# Designing a Minibinder for Bleomycin Resistance Protein

The target is bacterial bleomycin resistance protein: MSQQEIVWNRMVPELTVTDFAASLNFYVEVLGFSIIIRREQPDFAYLALGDAQLMLEHYQDDGWNTAELIRPFGRGVNFQIEVDDIAPLVARLQAHGIPLYRPLRDNTYRVNDAEVCQRECLVQDPDGYLLRFSQYME

The starting binder: SLSPEERLDREDRKSFALKVLRLVHPLLSDADPGTEINPEPLPGGRVRIRFGDFEIVVPLAEVERQ

Predicted starting complex, target first:
């Protein structure tokens, strides 16, 4: 695999998924992640969206599952992902009929004499892993 | 109306405010509406940032990196 310009994050979540093709399509085509590394046997992908990085691996009985996996996966965990513009992502989710876990919301804050905004939405992937997308703007 | 110099200063304050929010927002509680965020410079190139009942002290370089 070519790693010429890749800077690997020091912490990268690896998500076990039950339908790899569906999950890969969700992250790439709907959310806009890029595939950095792709392997098979087992199906695996290293994905990036800007500086956010995560991995998908197809479920294996002898994997590091810690216990029986019961949907929704990732209970008690969420992943906060900053994006430059959340609107295209929300539009693609809507176009694919994918409901938001929490709808798009703007949160305005006063920092001394300035007002600045954090825009966010939450969505679950096909196995239930909770993603929190954030955009910071004036 | 603002002079060109005043407009540039205002833009710098907004840019800094956005960087402060980016740094602090992950630390805020969802149940903490309307929190004001108050950065203050400290000696030695540090910034004290107060929000709600909390405060942190970080290097100015850390804020600028946001």
């Amino acid at each position: 695999m070519s790693q010429q310009e890749i800077v690997w994050n020091r912490m990268v979540p690896e998500l076990t998924v039950t339908d790899f093709a569906a999950s890969l399509n969700f992250y790439v085509e709907v959310l806009g992640f890029s595939i950095i590394i792709r392997r098979e046997q087992p199906d695996f992908a290293y994905l990036a969206l800007g500086d956010a990085q995560l991995m998908l691996e197809h479920y294996q009985d002898d994997g590091w599952n810690t216990a029986e996996l019961i949907r929704p996966f990732g209970r008690g965990v969420n992943f906060q992902i900053e994006v430059d513009d959340i609107a295209p992502l929300v539009a693609r989710l809507q176009a694919h009929g994918i409901p938001l876990y929490r709808p798009l919301r703007d949160n305005t804050y006063r920092v001394n004499d300035a007002e600045v905004c954090q825009r966010e939405c939450l969505v679950q992937d096909p196995d239930g892993y909770l993603l929190r997308f954030s955009q910071y703007m004036e | 109306s603002l002079s060109p110099e005043e407009r540039l200063d205002r833009e710098d304050r907004k840019s800094f405010a956005l960087k402060v929010l980016r740094l602090v927002h992950p630390l805020l509680s969802d149940a903490d509406p309307g929190t004001e965020i108050n950065p203050e410079p400290l000696p030695g190139g540090r910034v004290r940032i107060r929000f709600g009942d909390f405060e942190i002290v970080v290097p100015l370089a850390e804020v600028e990196r946001q």

All structures and binding outcomes here come from computational prediction, and none is measured experimentally.

## L28M/P33V

In the binder's loop, Leu28 rests against target Tyr109, while Pro33 has no lasting contact. With L28M/P33V, the binder is predicted to bind more strongly.

Met28 keeps the Tyr109 contact and Val33 reaches target Asn107, although binder His25 loses its hydrogen bond to Tyr109. The loop may fit better, but neither substitution can be credited alone. This design becomes the template, the best so far and the basis for further substitutions.

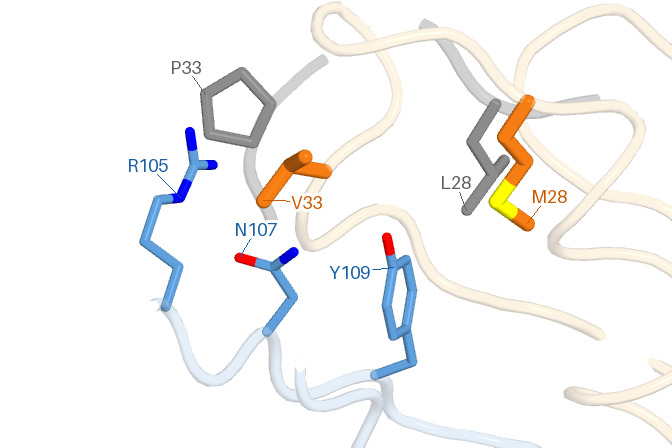
L28M/P33V near target Asn107 and Tyr109, with old side chains gray, new ones orange and target residues blue. Throughout, dashed lines are the polar contacts of just the one model drawn; the discussion ignores those that don't recur across predictions.

## A17Q/L21Q

On the binder's second helix, Ala17 touches target Val111 and Val116, and Leu21 sits against target Tyr109, Val116, Cys117 and Tyr136. As far as predicted binding goes, A17Q/L21Q is highly detrimental.

No reliable bound structure emerges. Burying polar amides against this largely nonpolar surface probably costs more than it returns.

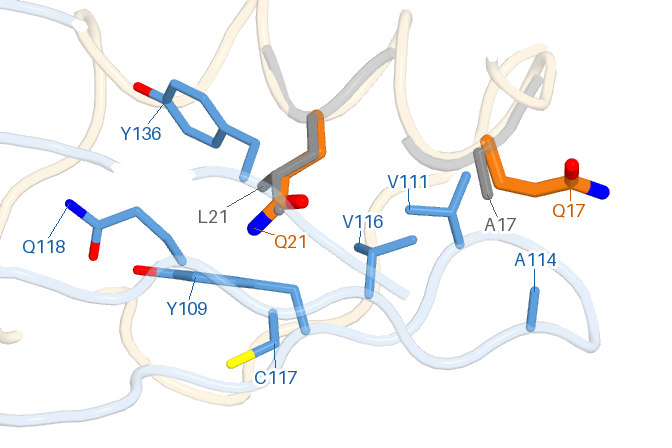
A17Q/L21Q with target Tyr109, Val111, Val116 and Tyr136.

## A17M/D30Y

Binder Ala17 again starts beside the two valines, and Asp30, in the loop, forms a salt bridge with target Arg102. Versus the template, A17M/D30Y is predicted to bind better.

Met17 covers target Val111, Asn112 and Ala114, and binder Lys14 now touches Val116. Tyr30 gives up the salt bridge without finding a steady partner. The longer reach of methionine is a plausible cause, though it is not isolated. Both substitutions enter the template.

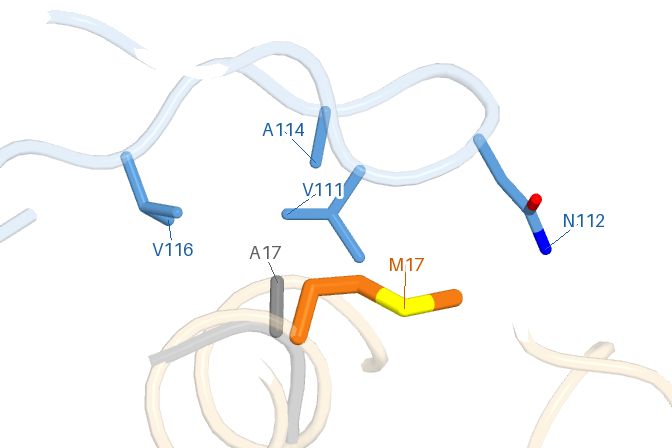
A17M beside target Val111, Asn112, Ala114 and Val116.

## L21F

Binder Leu21 lies among target Tyr109, Val116, Cys117 and Tyr136. It would seem that L21F leaves predicted affinity lower.

Phe21 retains those neighbors and adds target Gln118. However, binder His25 loses its hydrogen bond to Gln118, and Lys14 leaves Val116. The ring may crowd a site that leucine already fills, so Leu21 stays.

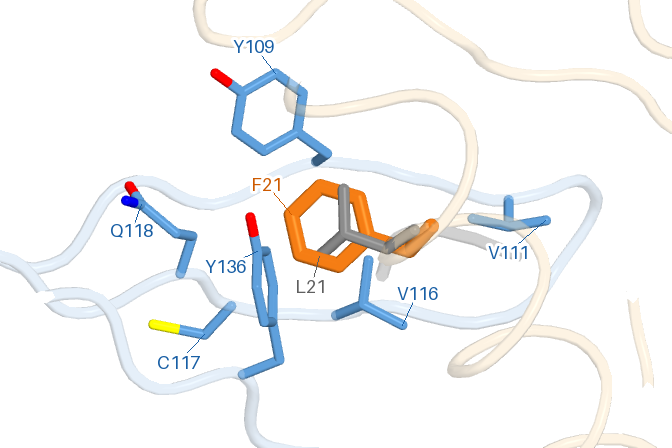
L21F among target Tyr109, Val116, Cys117, Gln118 and Tyr136.

## S15R/M17D

On the binder helix, Ser15 grazes target Glu138, while Met17 covers Val111, Asn112 and Ala114. The S15R/M17D design has much weaker predicted binding than the template.

Arg15 still only grazes Glu138. Asp17 keeps Val111 and hydrogen-bonds to Asn112 but loses Ala114, and binder Lys14 parts from target Glu115 and Val116. A carboxylate probably suits this nonpolar patch poorly, although Arg15 may share the blame.

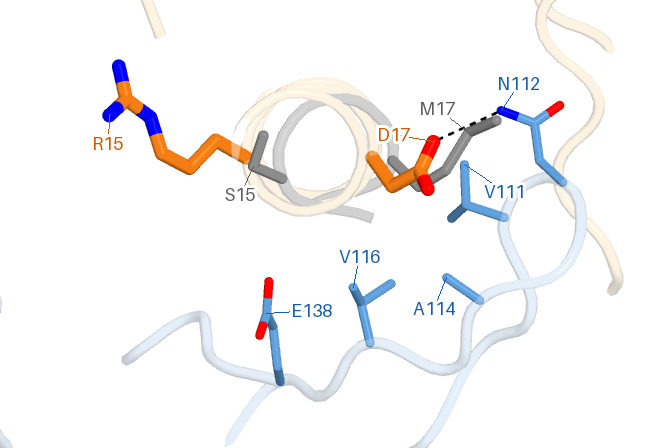
S15R/M17D near target Val111, Asn112, Ala114 and Glu138.

## R13L/S15D

Binder Arg13, on the same helix, forms a salt bridge with target Asp113, and Ser15 lies at the edge of Glu138. In the R13L/S15D design, the modelled interaction is greatly weakened.

Neither new residue holds a contact. The pair removes a positive charge and adds a negative one near acidic target residues, which probably spoils the electrostatic match.

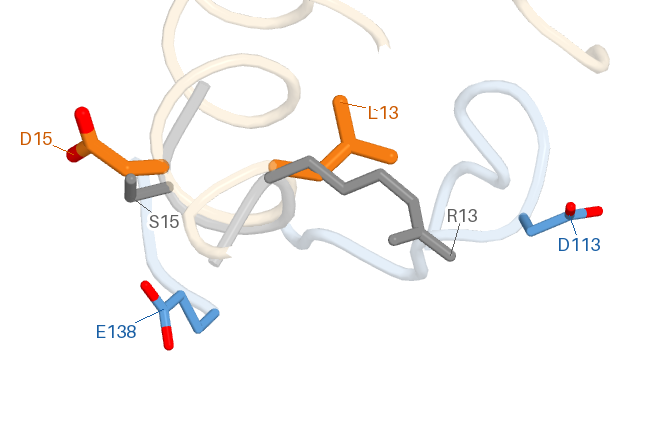
R13L/S15D with target Asp113 and Glu138.

## R22V

Arg22 on the binder helix makes a salt bridge with target Glu82 and leans on Tyr136. With R22V, the binder is expected to bind far less strongly.

The prediction no longer settles on a bound arrangement. This lone substitution marks Arg22 as a likely anchor, since valine has neither its charge nor its reach.

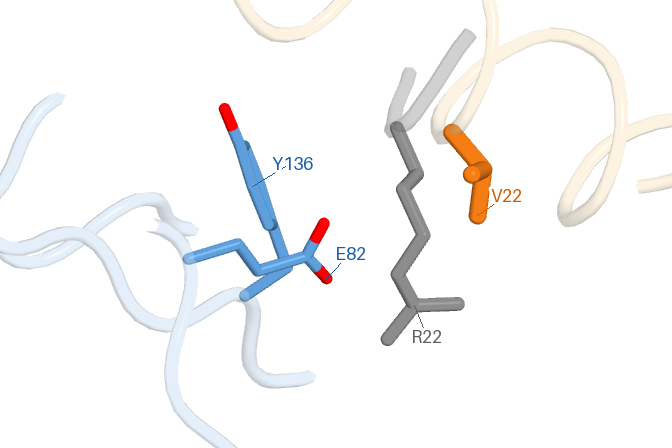
R22V opposite target Glu82 and Tyr136.

## L21F/D32N

Binder Leu21 occupies its site between target Tyr109 and Tyr136, while loop residue Asp32 only brushes Tyr109. For predicted binding, L21F/D32N is strongly detrimental.

Phe21 again reaches Gln118 while the His25 hydrogen bond to it disappears, and binder Lys14 loses both Glu115 and Val116. The drop exceeds that of L21F alone, suggesting a cost from D32N, though Asn32's equally faint contact does not explain it.

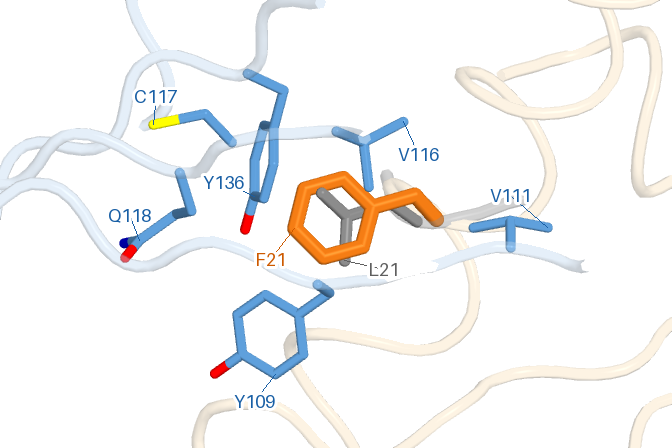
L21F with target Tyr109, Val116, Gln118 and Tyr136.

## L21M/Y30W

Binder Leu21 contacts target Tyr109, Val116, Cys117 and Tyr136, whereas Tyr30 has no steady partner. Compared with the template, L21M/Y30W is predicted to bind much worse.

Trp30 also finds no partner. Met21 resembles Phe21: it extends to Gln118, while His25 loses that hydrogen bond and Lys14 loses Val116. Side chains longer than leucine seem to disturb their neighbors here, though Trp30 may contribute to the loss.

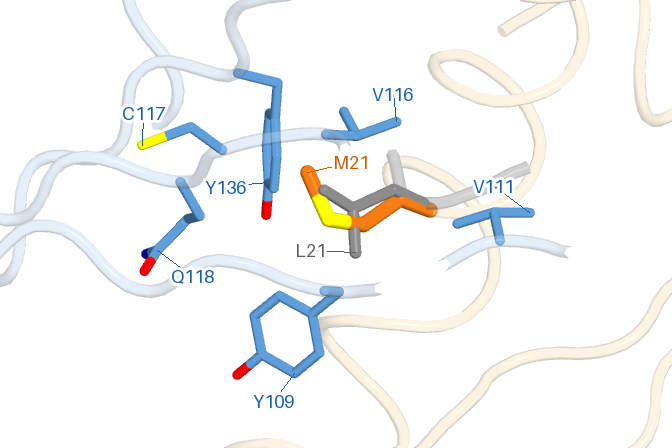
L21M among target Tyr109, Val116, Cys117, Gln118 and Tyr136.

## K14R/Y30F

Lys14 on the binder helix hydrogen-bonds to the backbone of target Glu115 and touches Val116 and Glu138. Binder Tyr30 remains free of the target. K14R/Y30F appears to leave computed affinity lower.

Arg14 keeps the hydrogen bond and gains a salt bridge with Glu138 but loses Val116, while Phe30 makes no lasting contact. An exposed salt bridge may not repay the lost nonpolar contact, although the two substitutions are not separated.

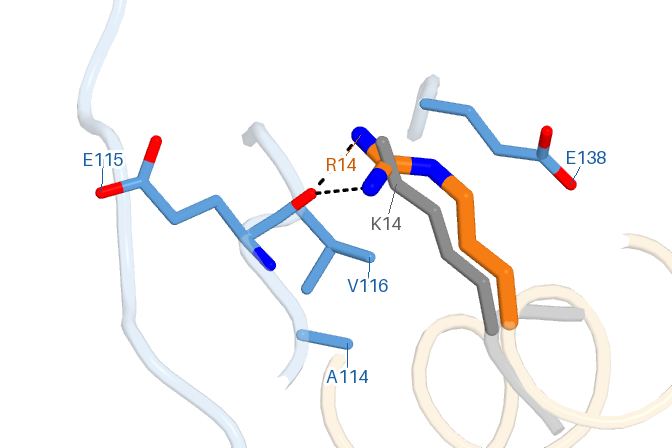
K14R near target Glu115, Val116 and Glu138.

## Y30L

Binder Tyr30, which has no persistent target contact, now changes alone. Predicted binding of the Y30L design is about on par with the template's.

Leu30 is likewise unengaged, and binder Val33 touches target Asn107. The aromatic ring seems dispensable, which fits the idea that Met17 drove the earlier gain. The template keeps Tyr30.

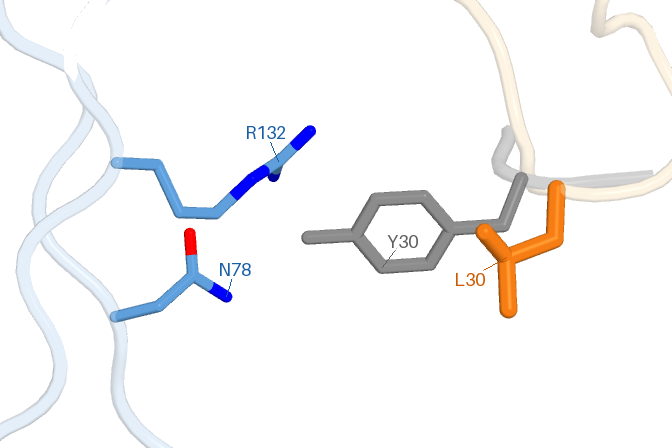
Y30L with target Asn78 and Arg132.

## P26F/E36W

Binder Pro26, in the second helix, lightly touches target Gln80 and Tyr136, and loop residue Glu36 lies against Arg110. In the P26F/E36W design, the predicted interaction is severely weakened.

Phe26 holds no contact, while Trp36 stays against Arg110. Despite gains elsewhere, binder Met17, Leu21 and His25 lose links to target Asn112, Cys117 and Gln118, respectively. Replacing proline may shift the helix, and tryptophan removes a charge complementary to Arg110; either could matter.

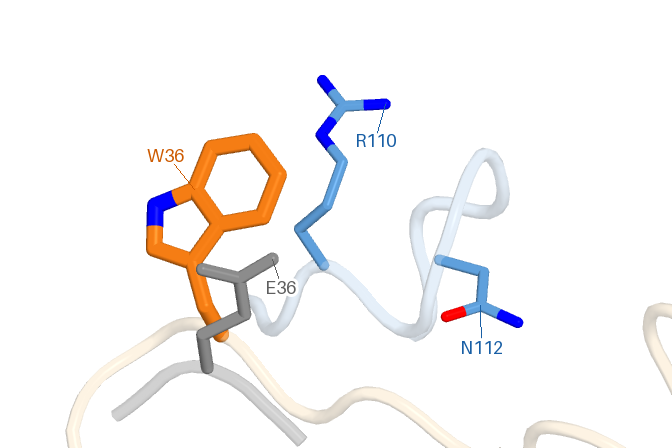
E36W beside target Arg110 and Asn112.

## L18S/L21F

Binder Leu18 meets target Val116, Tyr136 and Met137, one helical turn from Leu21 and its site beside Tyr109. With L18S/L21F, the binder is predicted to bind far less strongly.

No dependable complex is modelled. Since L21F alone still gives one, the small, polar Ser18 probably removes important hydrophobic support.

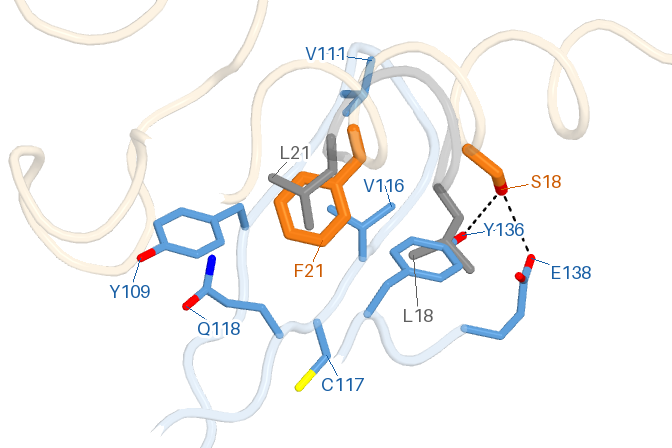
L18S/L21F near target Tyr109, Val116, Tyr136 and Glu138.

## L21V/R22M

Binder Leu21 and Arg22 both touch target Tyr136, with the leucine also in its nonpolar site and the arginine paired with Glu82. As far as modelled binding goes, L21V/R22M is very detrimental.

The binder's placement becomes uncertain. Methionine offers length without charge, consistent with a need for the salt bridge, but valine may also underfill the leucine site.

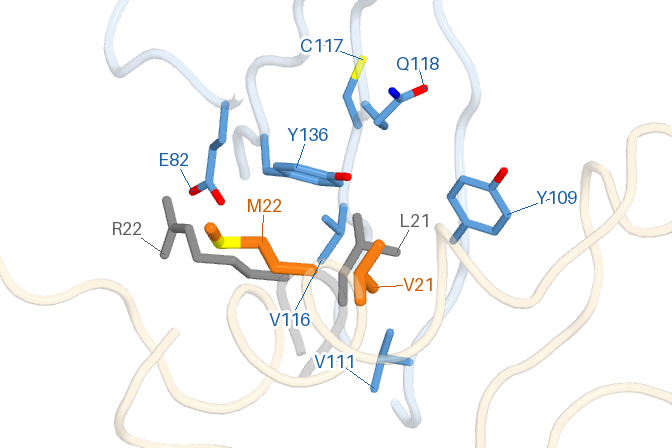
L21V/R22M with target Glu82, Tyr109, Val116 and Tyr136.

## P39V

Pro39, in the binder's first strand, touches target Val111 and Asn112 and makes a backbone hydrogen bond to Asn112. Versus the template, P39V is predicted to bind better.

Val39 keeps only the hydrogen bond. Binder Thr35 gains target Tyr109, while binder Glu36 loses Arg110 and binder Asn38 loses its hydrogen bond to Asn112. These contacts do not explain the gain, but valine generally suits a β-strand better than proline does. P39V joins the template.

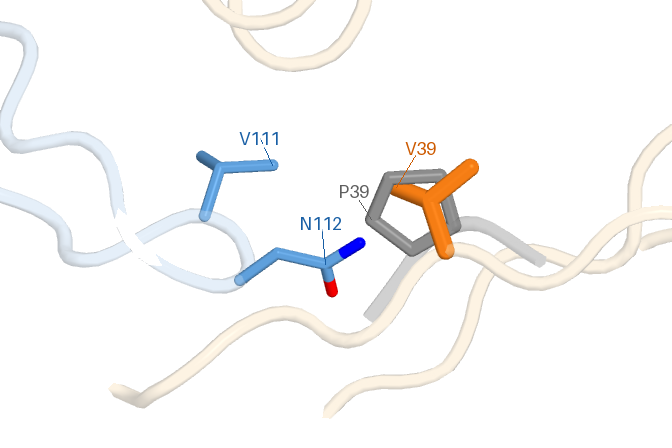
P39V beside target Val111 and Asn112.

## T35L

Thr35 in the binder's loop rests on target Tyr109. It would seem that T35L leaves predicted affinity about where it was.

Leu35 only skims Tyr109 and Arg110, while binder Glu36 regains Arg110. These small changes may offset each other, and Thr35 stays.

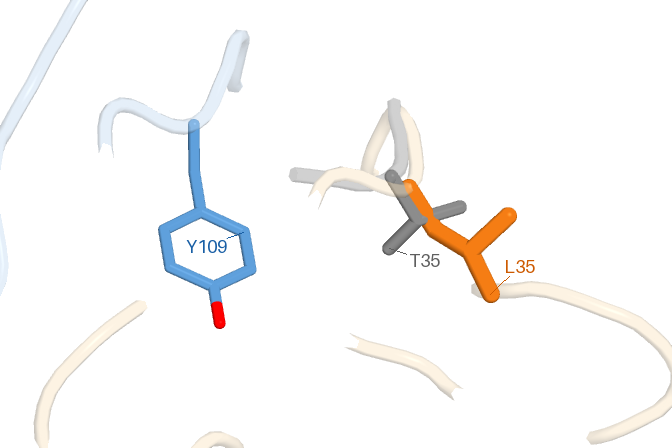
T35L beside target Tyr109.

## The final design and the target's preferences

The best design carries A17M/L28M/D30Y/P33V/P39V. It is predicted to bind far better than the starting binder, with a confidently modelled interface.

Its sequence is: SLSPEERLDREDRKSFMLKVLRLVHPLMSYADVGTEINVEPLPGGRVRIRFGDFEIVVPLAEVERQ

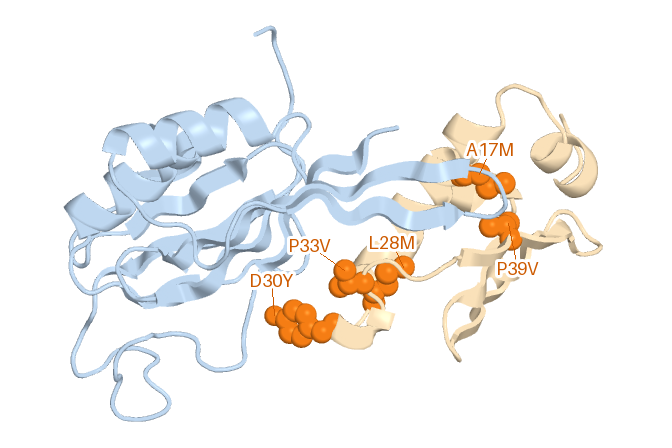
The final complex, with the target pale blue, the binder pale orange and side chains that differ from the start as orange spheres.

The predictions favor a binder helix that lays nonpolar side chains across the target's strands: methionine at 17 over Val111 and Ala114, leucine at 18 against Val116, Tyr136 and Met137, and leucine at 21 between Tyr109 and Tyr136. Around this core, binder Arg22 pairs with target Glu82, Arg13 pairs with Asp113, and Lys14 reaches the Glu115 backbone. Binder His25 hydrogen-bonds to Gln118 and Tyr136.

Alongside the helix, binder Ile37 pairs its backbone with target Arg110 and Asn112, and valine is favored over proline at 39. In the binder loop, Met28 and Thr35 meet Tyr109 and Val33 meets Asn107, while position 30 accepts tyrosine or leucine.

The predictions argue against enlarging Leu21 or replacing Arg22 with an uncharged residue. With less certainty, because the substitutions came in pairs, they also disfavor polar residues at binder positions 17, 18 and 21, a more negative charge around 13 and 15, and bulky aromatics at 26 and 36.